Student: The site has a tryptophan on a helix, among nonpolar neighbours and glutamates, with a cysteine-bearing loop nearby. The target is a HicB-like antitoxin domain-containing protein from Enterocloster bolteae, possibly just one domain of it.

Its sequence is: MTFTYPAVFTPHKNDKGYHVTFPDLQCCEADGPDLEDAVEHAREAAYNWLYLEIEEKTFEFPPQTHMEDIRLEEGEFLKHIMVTVKLLPDND

The starting 64-residue minibinder is: SLALFIEFPRKQAKAISDFINTVAEIRKTAKSKADEAKEIQRAINFHTLHMKKIEYRYKKALAQ

The two are predicted to dock like this:
């Protein structure tokens, strides 16, 4: 099953990296030394977040907030992060 | 409730045990030092998120 959530990318002060937060996914954060890594790390963080929801068998996933409703600080921008998870996760 | 008071420490203990077992398995099966470091970092990120979600839910339940 595929989920899509907006992610807020905040530039680091001292390098070309970004910190990433998800308005709809509480506690879900990522960080990368450049945009490509930040996007990949954000995808992994969102995957882990959703996997934990499935493992706890809630199966109630947050609706995504419309991008127009997300306030951004100077230098920040949004990207949609798409992840695919199984509804019946395998044991690790 | 009493159920919540017992349930959260059990969830924390299980999460920590799962993390320890995951790291042990990575060390046994990693193909290189670089792969080991990468997989351990992924395990740390997952565990950090898991503990934050447990804590957030517990605090929210107590506030109600």
């Amino acid at each position: 099953m595929t989920f899509t959530y907006p992610a807020v990318f905040t530039p680091h002060k001292n390098d070309k990296g970004y910190h990433v937060t998800f308005p709809d996914l509480q506690c879900c954060e990522a960080d990368g030394p450049d945009l490509e890594d930040a996007v990949e790390h954000a995808r992994e963080a969102a995957y882990n977040w959703l996997y934990l929801e499935i493992e706890e068998k809630t199966f109630e996933f947050p609706p995504q907030t419309h991008m127009e409703d997300i306030r951004l600080e100077e230098g920040e921008f949004l990207k949609h992060i798409m992840v695919t998870v199984k509804l019946l996760p395998d044991n690790d | 409730s009493l159920a919540l008071f017992i349930e959260f420490p059990r969830k924390q203990a299980k999460a920590i045990s799962d993390f320890i077992n995951t790291v042990a398995e990575i060390r046994k099966t990693a193909k290189s030092k670089a792969d080991e470091a990468k997989e351990i970092q992924r395990a740390i990120n997952f565990h950090t998120l898991h503990m934050k979600k447990i804590e957030y839910r517990y605090k929210k339940a107590l506030a109600q």

How do they meet?

Tutor: Every structure and outcome here is a computational prediction, and none comes from an assay. The binder's second helix lies across that tryptophan, the target's Trp49, along with Leu52 and the loop's Cys27. Each variant is built on the best design so far and compared with it.

Student: What do the binder mutations F46M and Y56N do?

Tutor: Predicted affinity falls sharply. Methionine keeps Phe46's contacts with the target's Asn48, Tyr51 and Leu52. Asparagine still touches target Cys27 and hydrogen-bonds to Gln26, where Tyr56 rested. Losing the broad aromatic surfaces may be the cost.

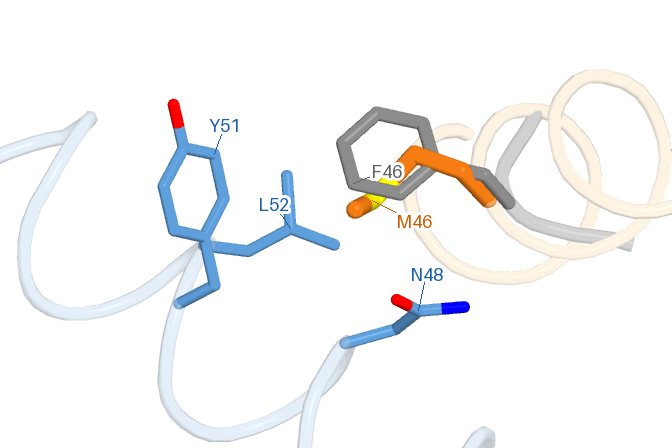
F46M beside target Asn48, Tyr51 and Leu52, with the old side chain gray, the new one orange and target residues blue. Here and below, any dashes link polar atoms that lie close in one sampled model; a bond that most other predictions lack is treated as absent in the text.

Student: And H50M with Y56F?

Tutor: The predicted effect is strongly negative, and the binder has no reliable placement. Its His50 originally touches target Leu52, and its Tyr56 lies against Gln26 and Cys27. Both mutations remove hydrogen-bonding groups, but the contacts don't explain the loss.

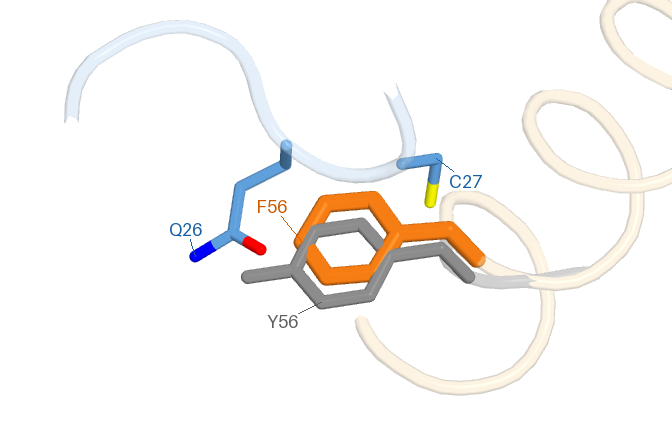
Y56F near target Gln26 and Cys27.

Student: What about L49E and K53Y?

Tutor: This variant is predicted to bind far more weakly, with no dependable pose. Binder Leu49 nestles among the target's Cys27, Asn48, Trp49 and Leu52, probably a poor place for a charge. Tyrosine also cannot replace binder Lys53's salt bridge to target Glu53.

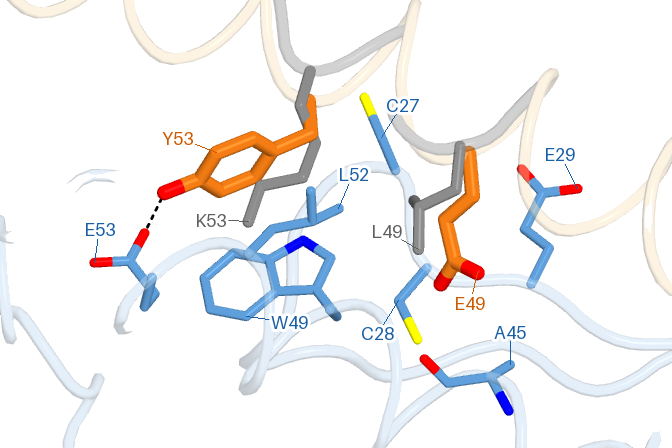
K53Y and L49E amid target Cys27, Trp49, Leu52 and Glu53.

Student: R42Y with K52F?

Tutor: Predicted affinity drops steeply, and the docking becomes uncertain. The mutations remove binder Arg42, which forms a salt bridge with target Glu44, and binder Lys52, which leans on target Cys27. Either could be responsible.

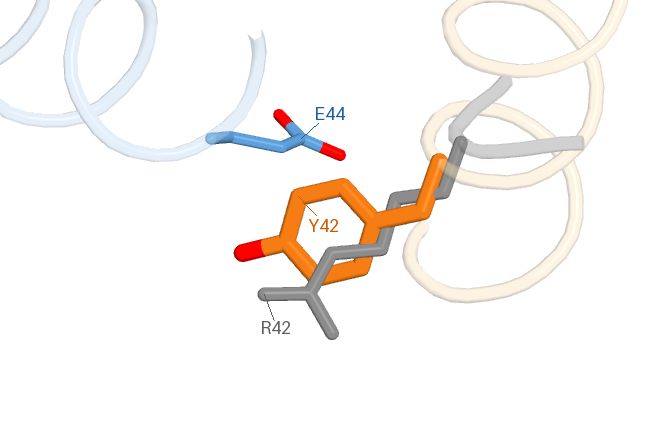
R42Y near target Glu44.

Student: Suppose R42Y comes with K11R instead.

Tutor: The predicted effect is negative. Tyrosine touches target Glu44 but cannot pair with its charge. On the binder's first helix, Arg11 forms a salt bridge to target Glu56, which Lys11 only grazes. That gain apparently doesn't offset the loss.

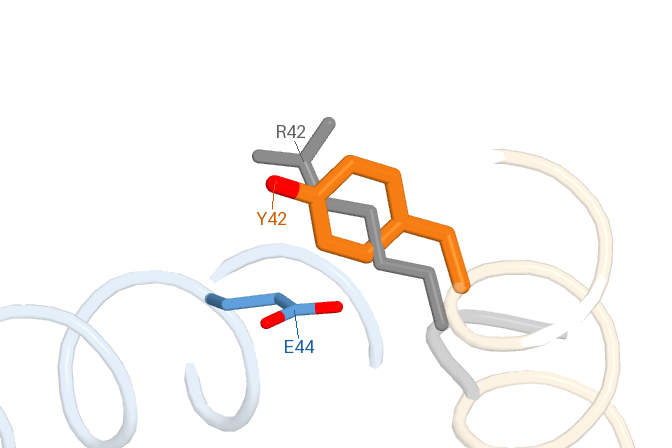
R42Y beside target Glu44.

Student: How do H50Y and K53T fare?

Tutor: Binding is predicted to be much weaker, and no trustworthy pose emerges. Binder Lys53 stretches across target Trp49 and Leu52, hydrogen-bonding to Trp49's backbone. Threonine is probably too short to do that, though tyrosine might also crowd His50's spot against target Leu52.

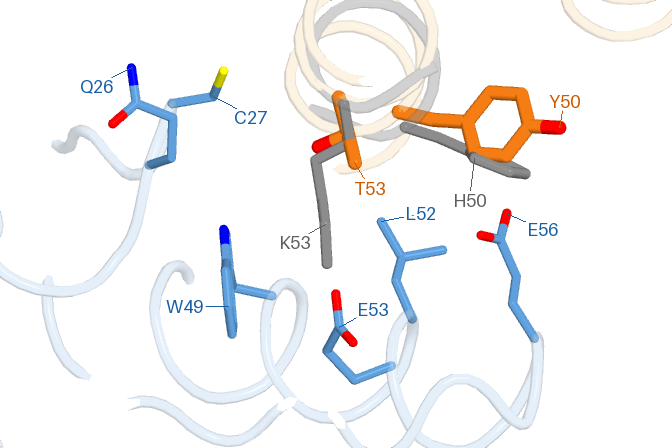
K53T and H50Y near target Trp49, Leu52 and Glu53.

Student: And K53L with R57W?

Tutor: Predicted affinity rises, making this the best design so far. Leucine gives up Lys53's hydrogen bond and salt bridge, but touches target Cys27 as well as Trp49 and Leu52. Tryptophan trades Arg57's salt bridges with target Glu53 and Glu56 for packing against Leu52 and Glu56. Binder Tyr56 loses touch with Cys27. Covering nonpolar surface may be worth more than those exposed charge pairs, though neither mutation is isolated.

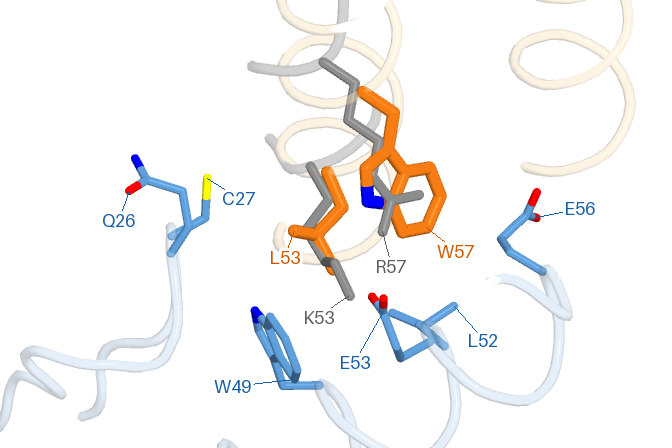
K53L and R57W against target Cys27, Trp49, Leu52, Glu53 and Glu56.

Student: Building on that, what do F46K and L53D do?

Tutor: They have a large negative predicted effect and leave the pose unresolved. Both put charges where the binder covers nonpolar surface: Phe46 at target Tyr51 and Leu52, and Leu53 at Trp49. Aspartate may also be repelled by target Glu53.

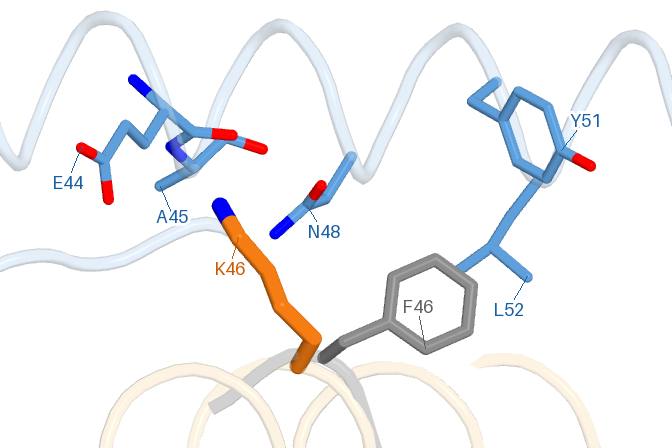
F46K, laid onto the earlier design's pose, near target Asn48, Tyr51 and Leu52.

Student: What about F46L with K52F?

Tutor: Predicted affinity falls a long way, with no convincing placement. Leucine preserves the nonpolar character of binder Phe46, while phenylalanine puts a rigid ring where flexible Lys52 meets target Cys27. This pair alone cannot tell us which matters.

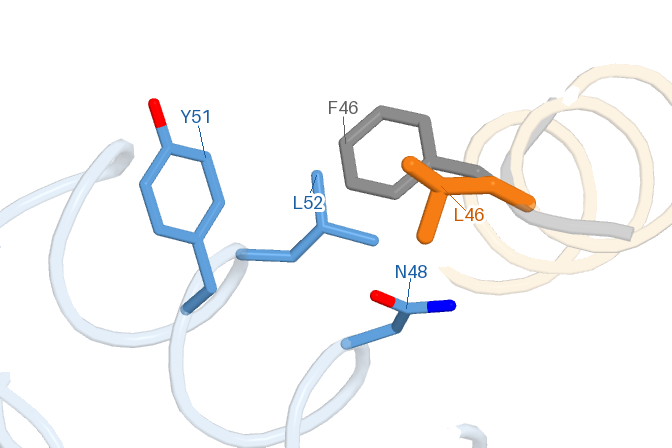
F46L, laid onto the earlier design's pose, near target Asn48, Tyr51 and Leu52.

Student: K11M and K60R?

Tutor: The variant is predicted to bind much more weakly. In the best design so far, binder Lys11 forms a salt bridge with target Glu56, which methionine merely brushes. Arginine keeps binder Lys60's bridge to target Glu60. The lost charge pair is a plausible cause, although binder His50 gains a hydrogen bond to Glu56.

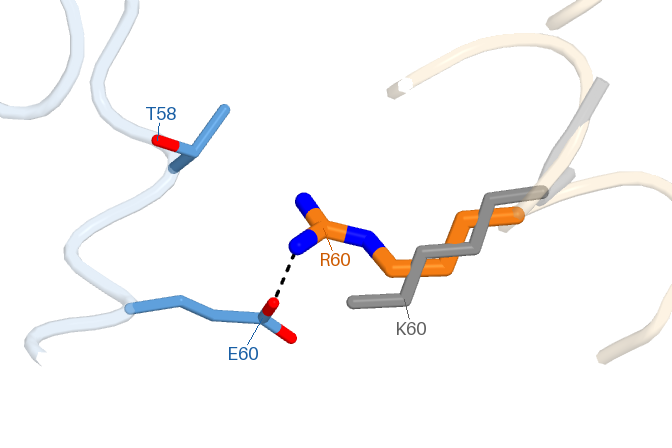
K60R near target Thr58 and Glu60.

Student: And P9I with W57K?

Tutor: This one is predicted to bind more tightly, so both mutations carry forward. Lysine exchanges Trp57's packing on target Leu52 and Glu56 for a salt bridge to Glu53, and binder Tyr56 regains target Cys27. Neither residue at binder position 9 has lasting target contact, but replacing proline may steady the first helix. Either mutation could supply the gain.

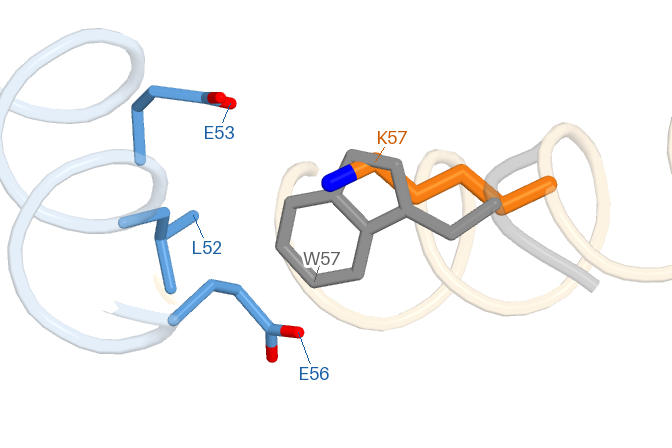
W57K near target Leu52, Glu53 and Glu56.

Student: From there, what do R42K and L53R do?

Tutor: Predicted affinity falls. Lysine hardly reaches target Glu44, losing Arg42's salt bridge. Binder Arg53 hydrogen-bonds to target Trp49's backbone, lies along Trp49 and Leu52, and pairs with Glu53 and Glu56, but loses Leu53's contact with Cys27. Extra polar contacts don't guarantee a gain.

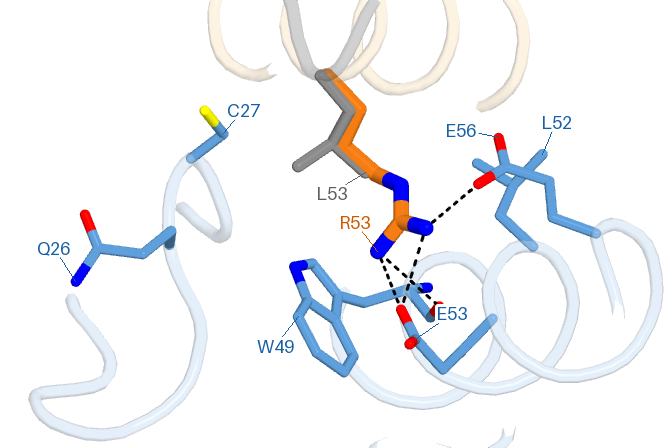
L53R among target Cys27, Trp49, Leu52, Glu53 and Glu56.

Student: K11I with R42I?

Tutor: The predicted effect is negative. The binder loses its salt bridges to target Glu56 and Glu44, while its Asn45 picks up a hydrogen bond to Glu44. Short, nonpolar isoleucines seem poorly matched to these acidic edges.

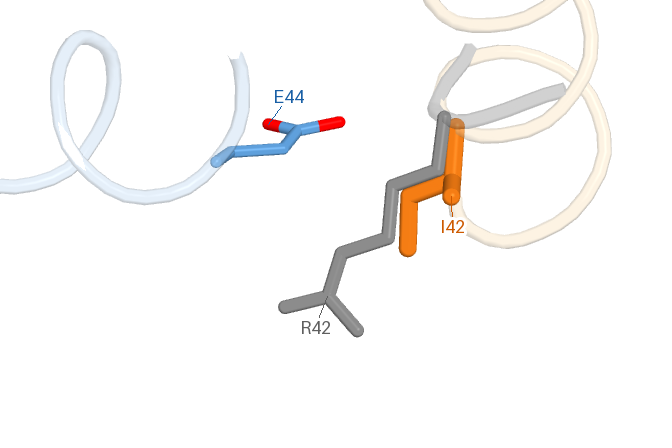
R42I near target Glu44.

Student: What about E7N and E39Q?

Tutor: Predicted affinity is essentially unchanged, and the mutations aren't kept. Neither binder position has a persistent target contact before or after, which may explain why removing their charges matters little.

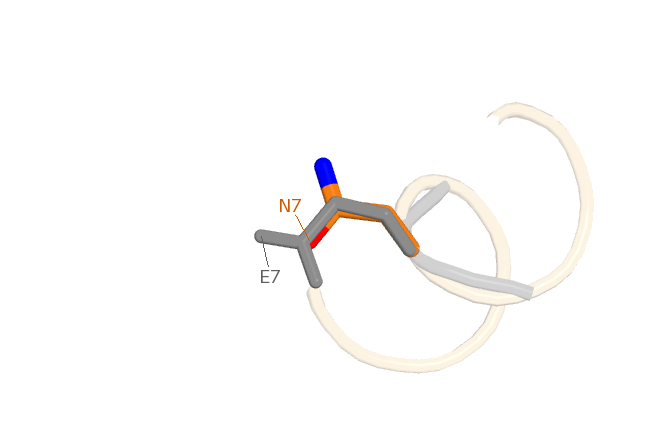
E7N, with no target residue close enough to be drawn.

Student: L49I and L53Q?

Tutor: The predicted effect is heavily negative, with the binder's placement in doubt. Both binder leucines touch target Cys27 and Trp49. Isoleucine branches nearer the backbone and glutamine is polar, so either shape or polarity could spoil the fit.

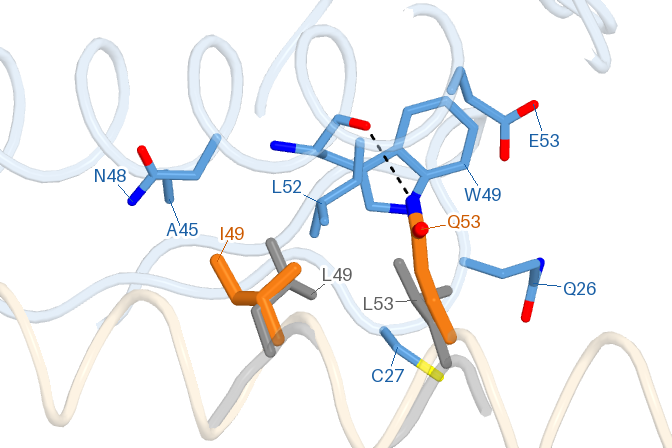
L49I and L53Q around target Cys27, Asn48, Trp49 and Leu52.

Student: How does K11R with L49Y do?

Tutor: It is predicted to bind far more weakly, and the pose shifts. Binder Tyr49 leaves the leucine's site for target His19, Glu29, Ala30 and Asp31, hydrogen-bonding to His19. Binder Arg11 pairs with target Glu55 as well as Glu56, but binder Phe46 loses Asn48 and Tyr51. The tyrosine is probably too bulky for the original site.

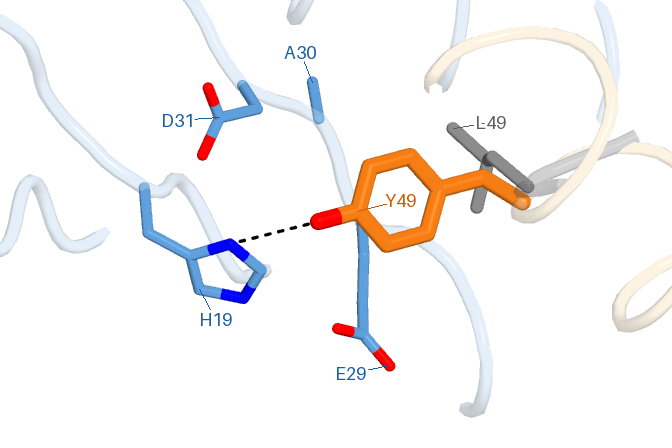
L49Y near target His19, Glu29, Ala30 and Asp31, with the old binder laid onto the new pose.

Student: And R42H with K52F?

Tutor: Predicted affinity falls greatly. Histidine offers target Glu44 a hydrogen bond in place of Arg42's salt bridge, and phenylalanine still touches target Cys27. These modest changes don't explain so large a drop, but every variant containing K52F fares badly, which casts suspicion on it.

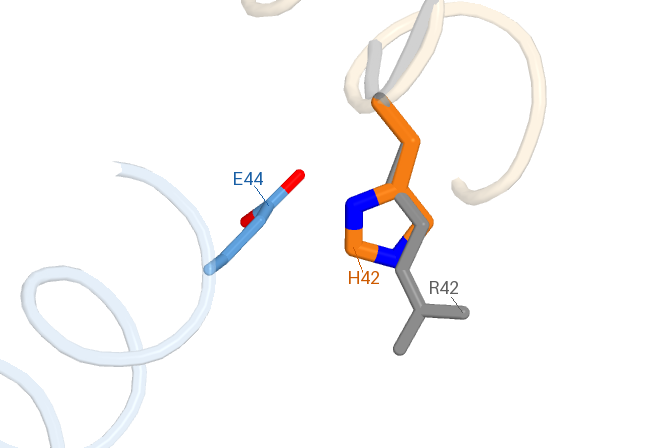
R42H beside target Glu44.

Student: What about K11R with F46L?

Tutor: The predicted effect is about neutral, so the best design so far stays. Arginine keeps the bridge to target Glu56, and leucine keeps Phe46's contacts with target Asn48, Tyr51 and Leu52. That suggests K52F drove the earlier loss with F46L, although the surrounding design differs. Binder Arg42 loses its bridge to target Glu44 while binder Asn45 gains a hydrogen bond there, so that bridge isn't always necessary.

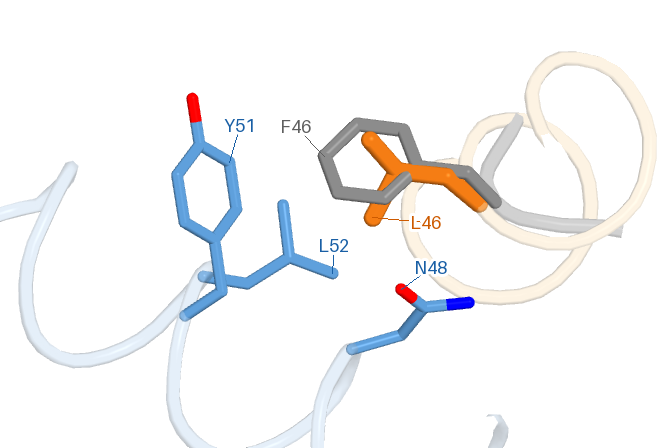
F46L against target Asn48, Tyr51 and Leu52.

Student: And F46T with Y56T?

Tutor: Much weaker binding is predicted, without a credible pose. Small threonines probably cannot cover what the binder's rings do: target Asn48, Tyr51 and Leu52 for Phe46, and Gln26 and Cys27 for Tyr56.

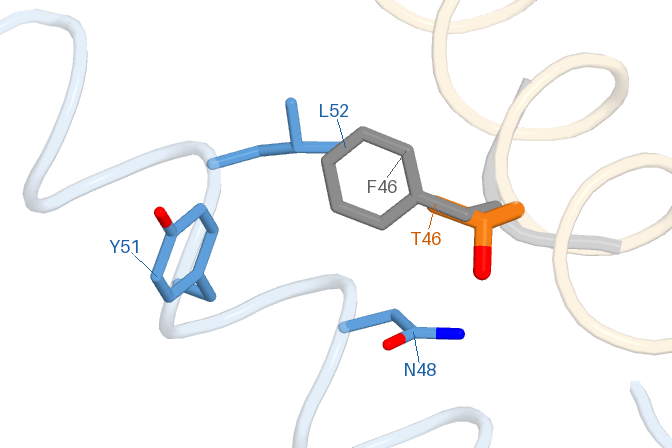
F46T, laid onto the earlier design's pose, near target Asn48, Tyr51 and Leu52.

Student: Which design is best overall?

Tutor: The one carrying P9I, K53L and R57K relative to the start. It is predicted to bind far more tightly than the starting design, with a confidently modelled interface.

Its sequence is: SLALFIEFIRKQAKAISDFINTVAEIRKTAKSKADEAKEIQRAINFHTLHMKLIEYKYKKALAQ

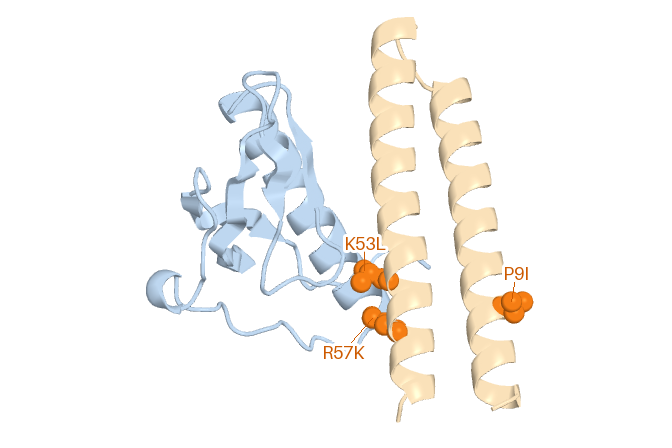
The final complex, with the target pale blue, the binder pale orange and side chains that differ from the start as orange spheres.

Student: So what does this target want from a binder?

Tutor: The predictions favor a nonpolar centre with positive charges around it, though paired mutations leave individual contributions uncertain. Binder Leu49 and Leu53 cover the target's Trp49 and Cys27, while Phe46, or perhaps leucine, meets its Asn48, Tyr51 and Leu52. Binder His50 sits against target Leu52, and binder Lys52 and Tyr56 line the Cys27 loop. At the edges, the binder's Lys11, Arg42 and Lys57 pair with the target's Glu56, Glu44 and Glu53, respectively.

The predictions disfavor charged or small polar residues at binder position 46, short polar ones at 53, the tested replacements for Leu49, His50 and Tyr56, phenylalanine at 52, and loss of the positive charge at 11 or the arginine at 42.